A minibinder for UDP-N-acetyl-D-glucosamine 6-dehydrogenase

A phenylalanine sits on a strand of our target, UDP-N-acetyl-D-glucosamine 6-dehydrogenase from a Lachnospiraceae bacterium, in a site it shares with methionines, nonpolar helix residues and charged loops. Facing it is a 70-residue binder with three helices. Every structure and outcome here comes from computation, and none from measurement.

The target: MNRYEKSLKNAKILIIGVSYKQDIDDYRESPALRVISILQRYNANVEYYDPWVSEYIYMGEKYFSISEINESILRIYDMVMITAAHSNIDYELVQKNAKVIFDTKNVMKYIKNRDNIEVL

The starting binder: ERLRALLLLVEFLYIIIELAANGLLSEDEVDDALDEAADYFDAMRTGNRRRIRRFRRRFRRYRRRRRRRQ

Modelled complex:
Amino acid sequence: MNRYEKSLKNAKILIIGVSYKQDIDDYRESPALRVISILQRYNANVEYYDPWVSEYIYMGEKYFSISEINESILRIYDMVMITAAHSNIDYELVQKNAKVIFDTKNVMKYIKNRDNIEVL
Amino acid sequence: ERLRALLLLVEFLYIIIELAANGLLSEDEVDDALDEAADYFDAMRTGNRRRIRRFRRRFRRYRRRRRRRQ
């Protein structure tokens, strides 16, 4: 645990989507919440953006969505991870500006430039 | 190099937690997997190729297990 905490220190990670399913505000049982908690315990700088879930509580801690994504904001992060395939996200904007993208839902399957996209 | 290691680690964490959320890993298995991920970062720092290959095999096994569920 302690060794792991040092290995992620100062990594900047943006989670896009925290809801259980696309286009809903229900975050219960979403694996994203636990992943965010683990990453923060390892001293990564983790933020999330979800147009459906402006805030949530996980294990007594309250979390707030950043208010928007844009070119300058996306370029801050070492990695962007997509965990809910919301239809009101501009995925072309994400592809063009993120350094590395982990697309857990393959929502970006129709994006032509795939140089920075990893799919599960 | 650091971004690739970060990506692999975050992918591994997501897969493990998703499998656990679906009842496909016990909490003990999650703890063991998280210990393996910590060993991976140490192996990358020291250049231990055997431990790096071991982690990559374990990662592929979990990813294959997730894909069968899909």

Each step makes two substitutions in the parent, our best binder so far.

How does E27Q with R66Y fare against the parent? About equally, by prediction, so neither stays. On the binder's second helix, Gln27 gives up a salt bridge to target Arg34. On the third, Tyr66 still touches target Leu120 but loses arginine's hydrogen bond to the Thr104 backbone.

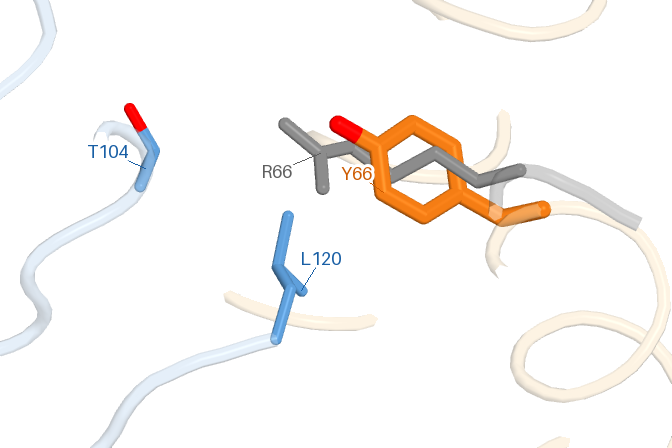
R66Y near target Thr104 and Leu120, with the old side chain gray, the new one orange and target residues blue. Dashes in these pictures mark polar contacts in a single prediction; a bond that most other predictions lack is treated as absent in the text.

Is the binder worse after L7F and E11D? Yes, it is predicted to bind far worse. In the parent, both first-helix residues touch target Phe102, and Leu7 also meets Met79, Val100 and Glu118. The variant cannot be placed reliably, so we have no new contacts to explain the loss.

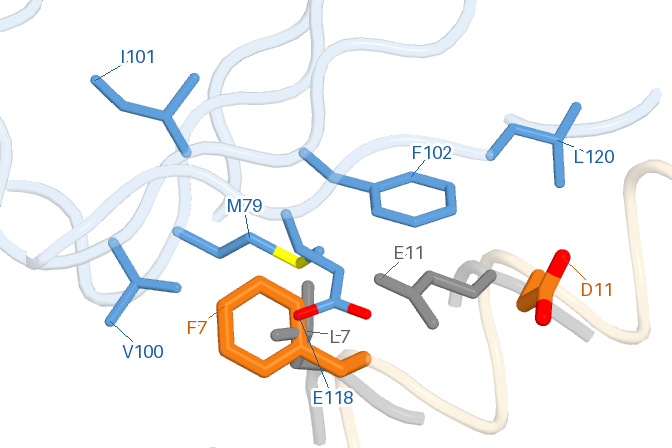
L7F and E11D near target Met79, Val100, Phe102 and Glu118.

L9I with E11Y: gain, loss or wash? A predicted loss. Binder Tyr11 keeps target Phe102 and adds Thr104, Val119 and Leu120, but Ile9 loses leucine's contact with target Leu8, and binder Tyr14 leaves Leu120. The new ring may compete with its neighbour.

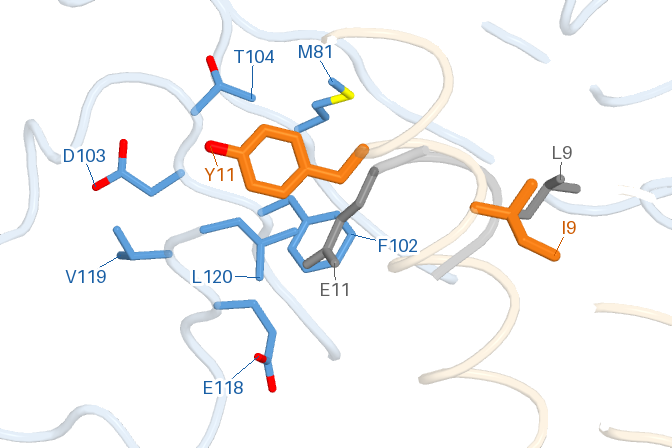
E11Y and L9I, with target Phe102, Thr104, Val119 and Leu120.

Do L9R and R63D raise affinity? No, computed affinity falls sharply. Binder Arg9 trades target Leu8 for Tyr4 and a hydrogen bond to Ser7, and binder Phe41 also leaves Leu8. Position 63 only grazes target Leu120 either way. Lost nonpolar packing is a plausible cost, though the charges change too.

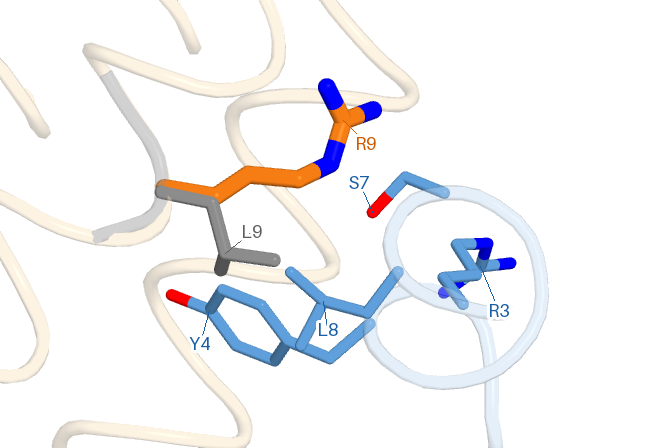
L9R near target Tyr4, Ser7 and Leu8.

Would E11K with E27Q mature affinity? No, predicted affinity erodes. Binder Lys11 turns a like-charge encounter with target Glu118 into a salt bridge and hydrogen-bonds to the Val119 backbone. However, Gln27 forfeits the bridge to target Arg34, and binder Leu7 and Tyr14 lose some packing, which may outweigh the new attraction.

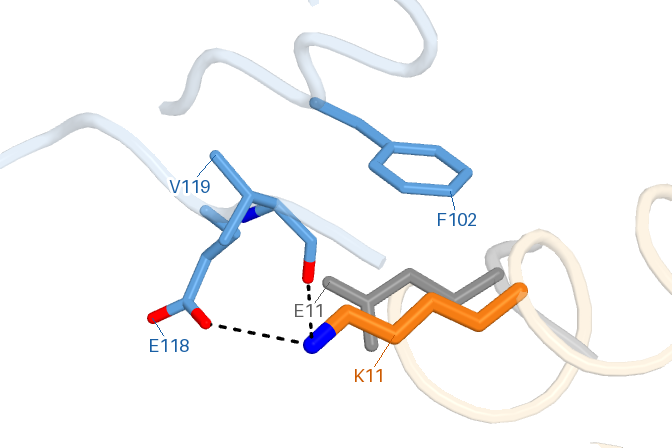
E11K near target Phe102, Glu118 and Val119.

How do L13Q and F41Y fare? Far worse, in the prediction. Binder Gln13 keeps target Ile38 but loses Leu39, while Tyr41 keeps target Ser7 but loses Leu8. A polar amide probably suits that greasy helix surface poorly, although neither substitution is tested alone.

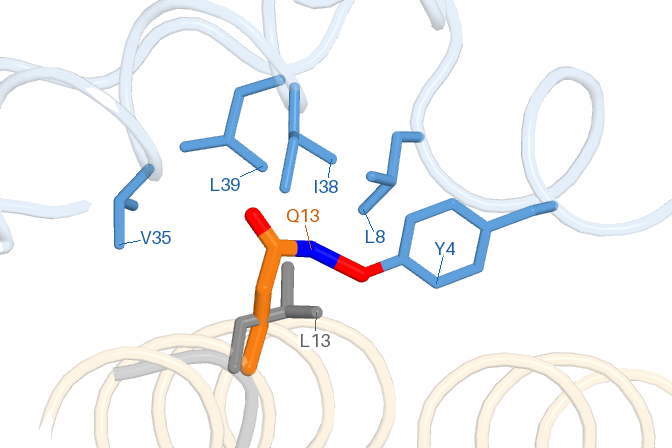
L13Q near target Val35, Ile38 and Leu39.

Do L3Y and L13F make a worse binder? Yes, modelled binding weakens. Binder Phe13 adds target Tyr42 to Ile38 and Leu39, and Tyr3 reaches target Val100 as binder Leu7 loses it. Larger rings touch more, but perhaps disturb how the helix sits.

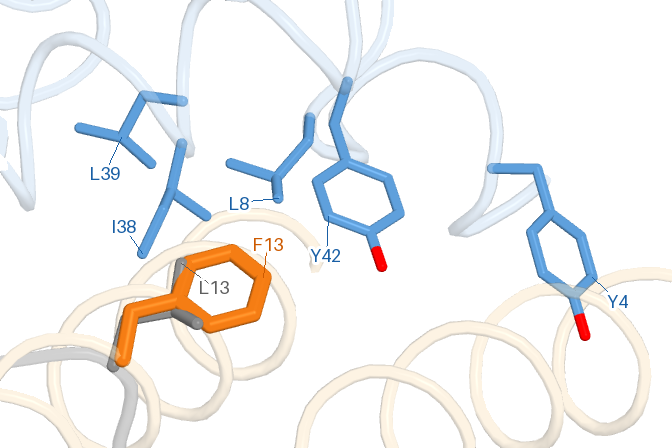
L13F near target Ile38, Leu39 and Tyr42.

Gain, loss or wash for V10P with F41A? A computed wash, so the starting design remains the parent. Binder Pro10 keeps target Met79 and exchanges Met81 for Leu8 and Leu39, while Ala41 largely withdraws. Proline usually strains a helix; a new salt bridge from binder Glu18 to target Lys105 may compensate.

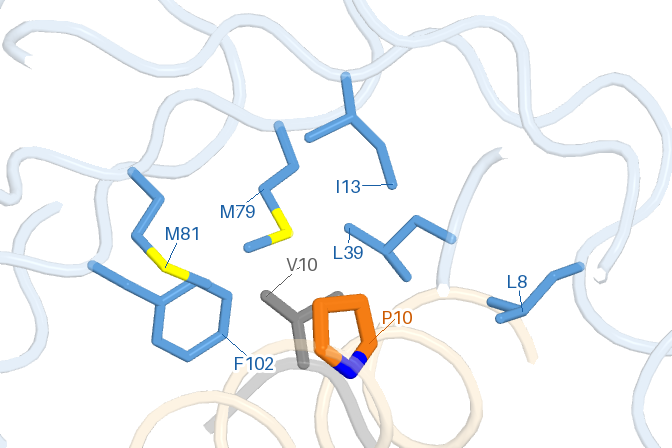
V10P near target Leu8, Leu39, Met79 and Met81.

Are L13I and I17V a gain-of-affinity pair? Yes, predicted affinity improves, and this becomes the parent. Binder Ile13 keeps target Ile38 and exchanges Leu39 for Val35. The shorter Val17 releases target Ile38 but holds Pro31, Arg34 and Val35. Together, these compact, branched side chains may fit the target helix more comfortably.

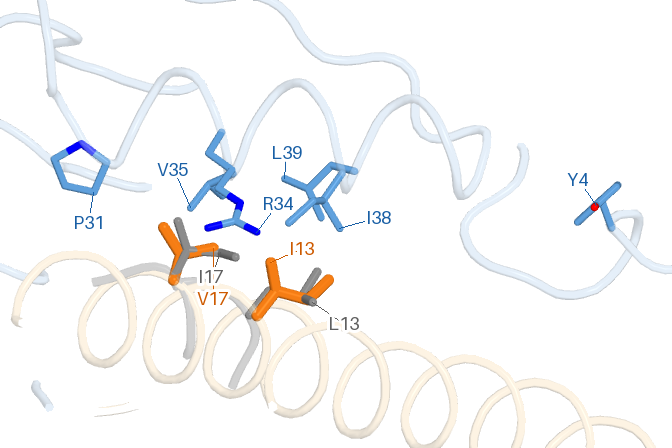
I17V and L13I near target Pro31, Arg34, Val35 and Ile38.

Would F41I with R67Y count as affinity maturation? No, computed affinity stays flat, and the parent stands. Binder position 41 trades target Ser7, Leu8 and Tyr42 for Lys6. Tyr67 rests against target Leu120 and hydrogen-bonds to its backbone, where arginine only brushed it. The effects may cancel, or both be small.

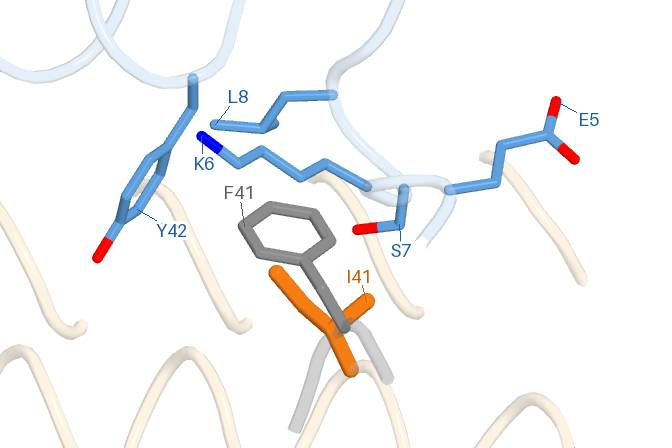
F41I near target Lys6, Ser7, Leu8 and Tyr42.

How does L3N with T46R compare? It is predicted to fare about equally, and is set aside. Binder Asn3 loses most of leucine's contact with target Asp78, and position 46 has no lasting contact before or after. Both seem peripheral.

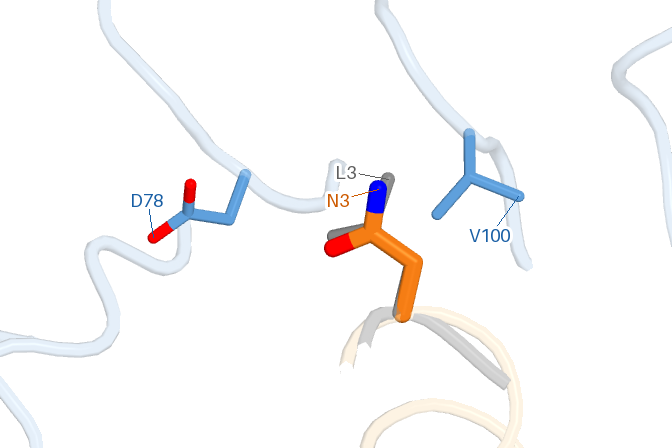
L3N near target Asp78 and Val100.

Is binding worse after A38G and F41Y? No, it is expected to be about the same, and we keep the parent. Binder position 38 only skims the target either way. Tyr41 gives up target Leu8 and Tyr42 but hydrogen-bonds to the Ser7 backbone. This stretch of the second helix appears tolerant.

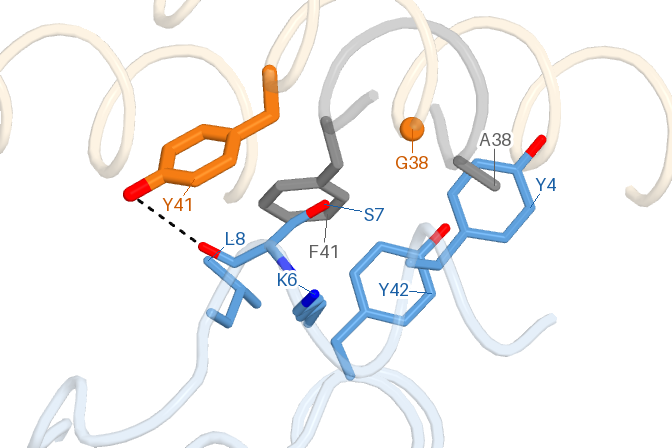
F41Y and A38G near target Tyr4, Ser7, Leu8 and Tyr42.

Y14Q with R66L: gain, loss or wash? A large predicted loss. The parent's Tyr14 spans target Met81, Phe102, Thr104 and Leu120, and its Arg66 also touches Leu120. No dependable binding arrangement emerges for the variant. Removing the broad aromatic ring is the likelier cause, though that is inference.

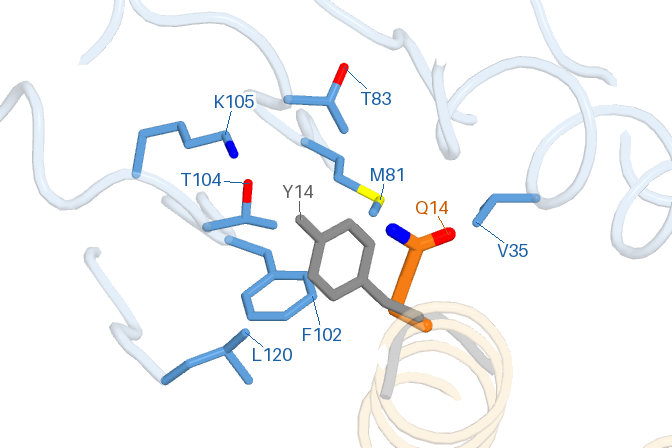
Y14Q, laid onto the parent's pose, near target Met81, Phe102, Thr104 and Leu120.

Do L3F and Y14I improve affinity? No, they reduce predicted affinity. Binder Phe3 moves from target Asp78 to Val100. Ile14 keeps target Met81, Thr104 and Leu120 but exchanges Phe102 for Val35, and binder Ile15 loses Leu120. A smaller nonpolar group seems to replace the ring only partly.

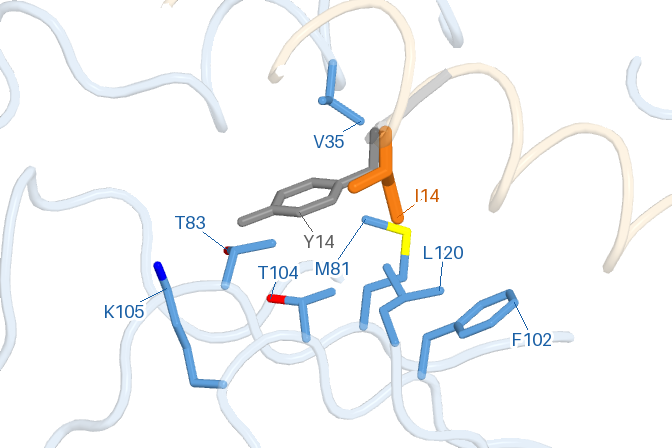
Y14I near target Val35, Met81, Phe102 and Leu120.

Would V17W with R67H be affinity-maturing? No, modelled affinity erodes severely. The parent's Val17 nestles against target Pro31, Arg34 and Val35, while its Arg67 hardly reaches Leu120. Tryptophan may be too large, but the variant's placement is too uncertain to confirm that.

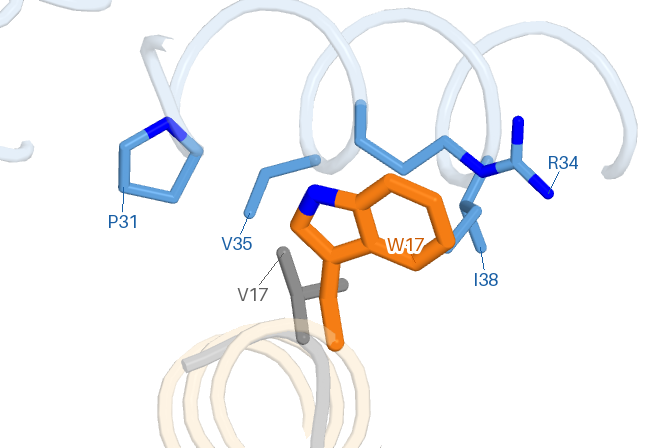
V17W near target Pro31, Arg34, Val35 and Ile38.

How do A21M and R66Y fare against the parent? Better, by prediction, and both are kept. Binder Ala21 has no persistent contact, whereas Met21 reaches target Glu29, Ser30 and Pro31, and binder Glu18 now meets Pro31 too. Position 66 touches target Leu120 as before. Methionine's flexible chain plausibly extends the interface, though no variant isolates it.

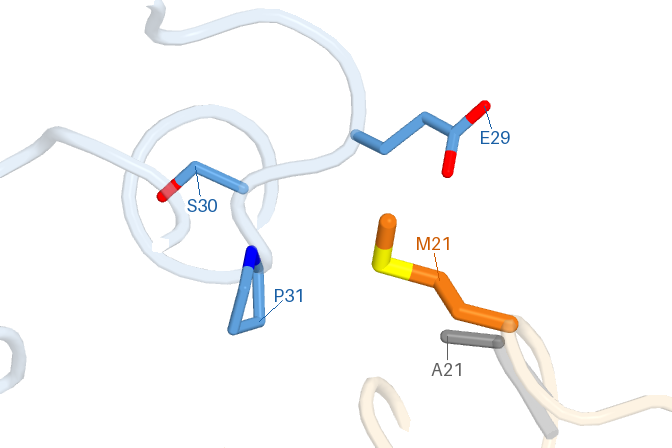
A21M near target Glu29, Ser30 and Pro31.

The best design thus carries L13I, I17V, A21M and R66Y. It is predicted to bind far better than the start, with a confidently modelled interface.

Its sequence: ERLRALLLLVEFIYIIVELAMNGLLSEDEVDDALDEAADYFDAMRTGNRRRIRRFRRRFRRYRRRYRRRQ

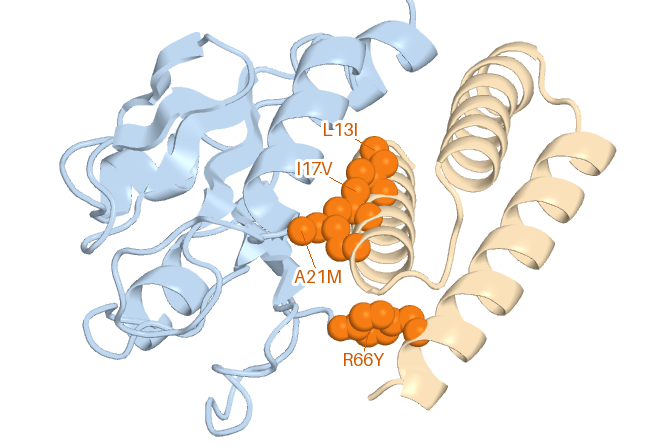
The final complex, target pale blue and binder pale orange, with side chains that differ from the start as orange spheres.

What does this target want? The predictions favor a largely nonpolar face on the binder's first helix. Leu7, Val10 and an aromatic Tyr14 cover the target's strand surface around Met79, Met81 and Phe102. Compact Ile13 and Val17 meet the target helix around Val35, and a longer Met21 reaches the adjoining loop. Binder Glu27 supplies a salt bridge to target Arg34, though one variant loses it without evident cost, and binder positions 3, 38, 41 and 46 appear forgiving.

Because substitutions come in pairs, the warnings are inferences. The predictions disfavor bulky rings at binder positions 7, 13 and 17, and glutamine at 13 or 14. They also favor leaving binder Leu9 and Glu11 alone: every variant changing either fares worse, even one that pairs position 11 electrostatically with target Glu118.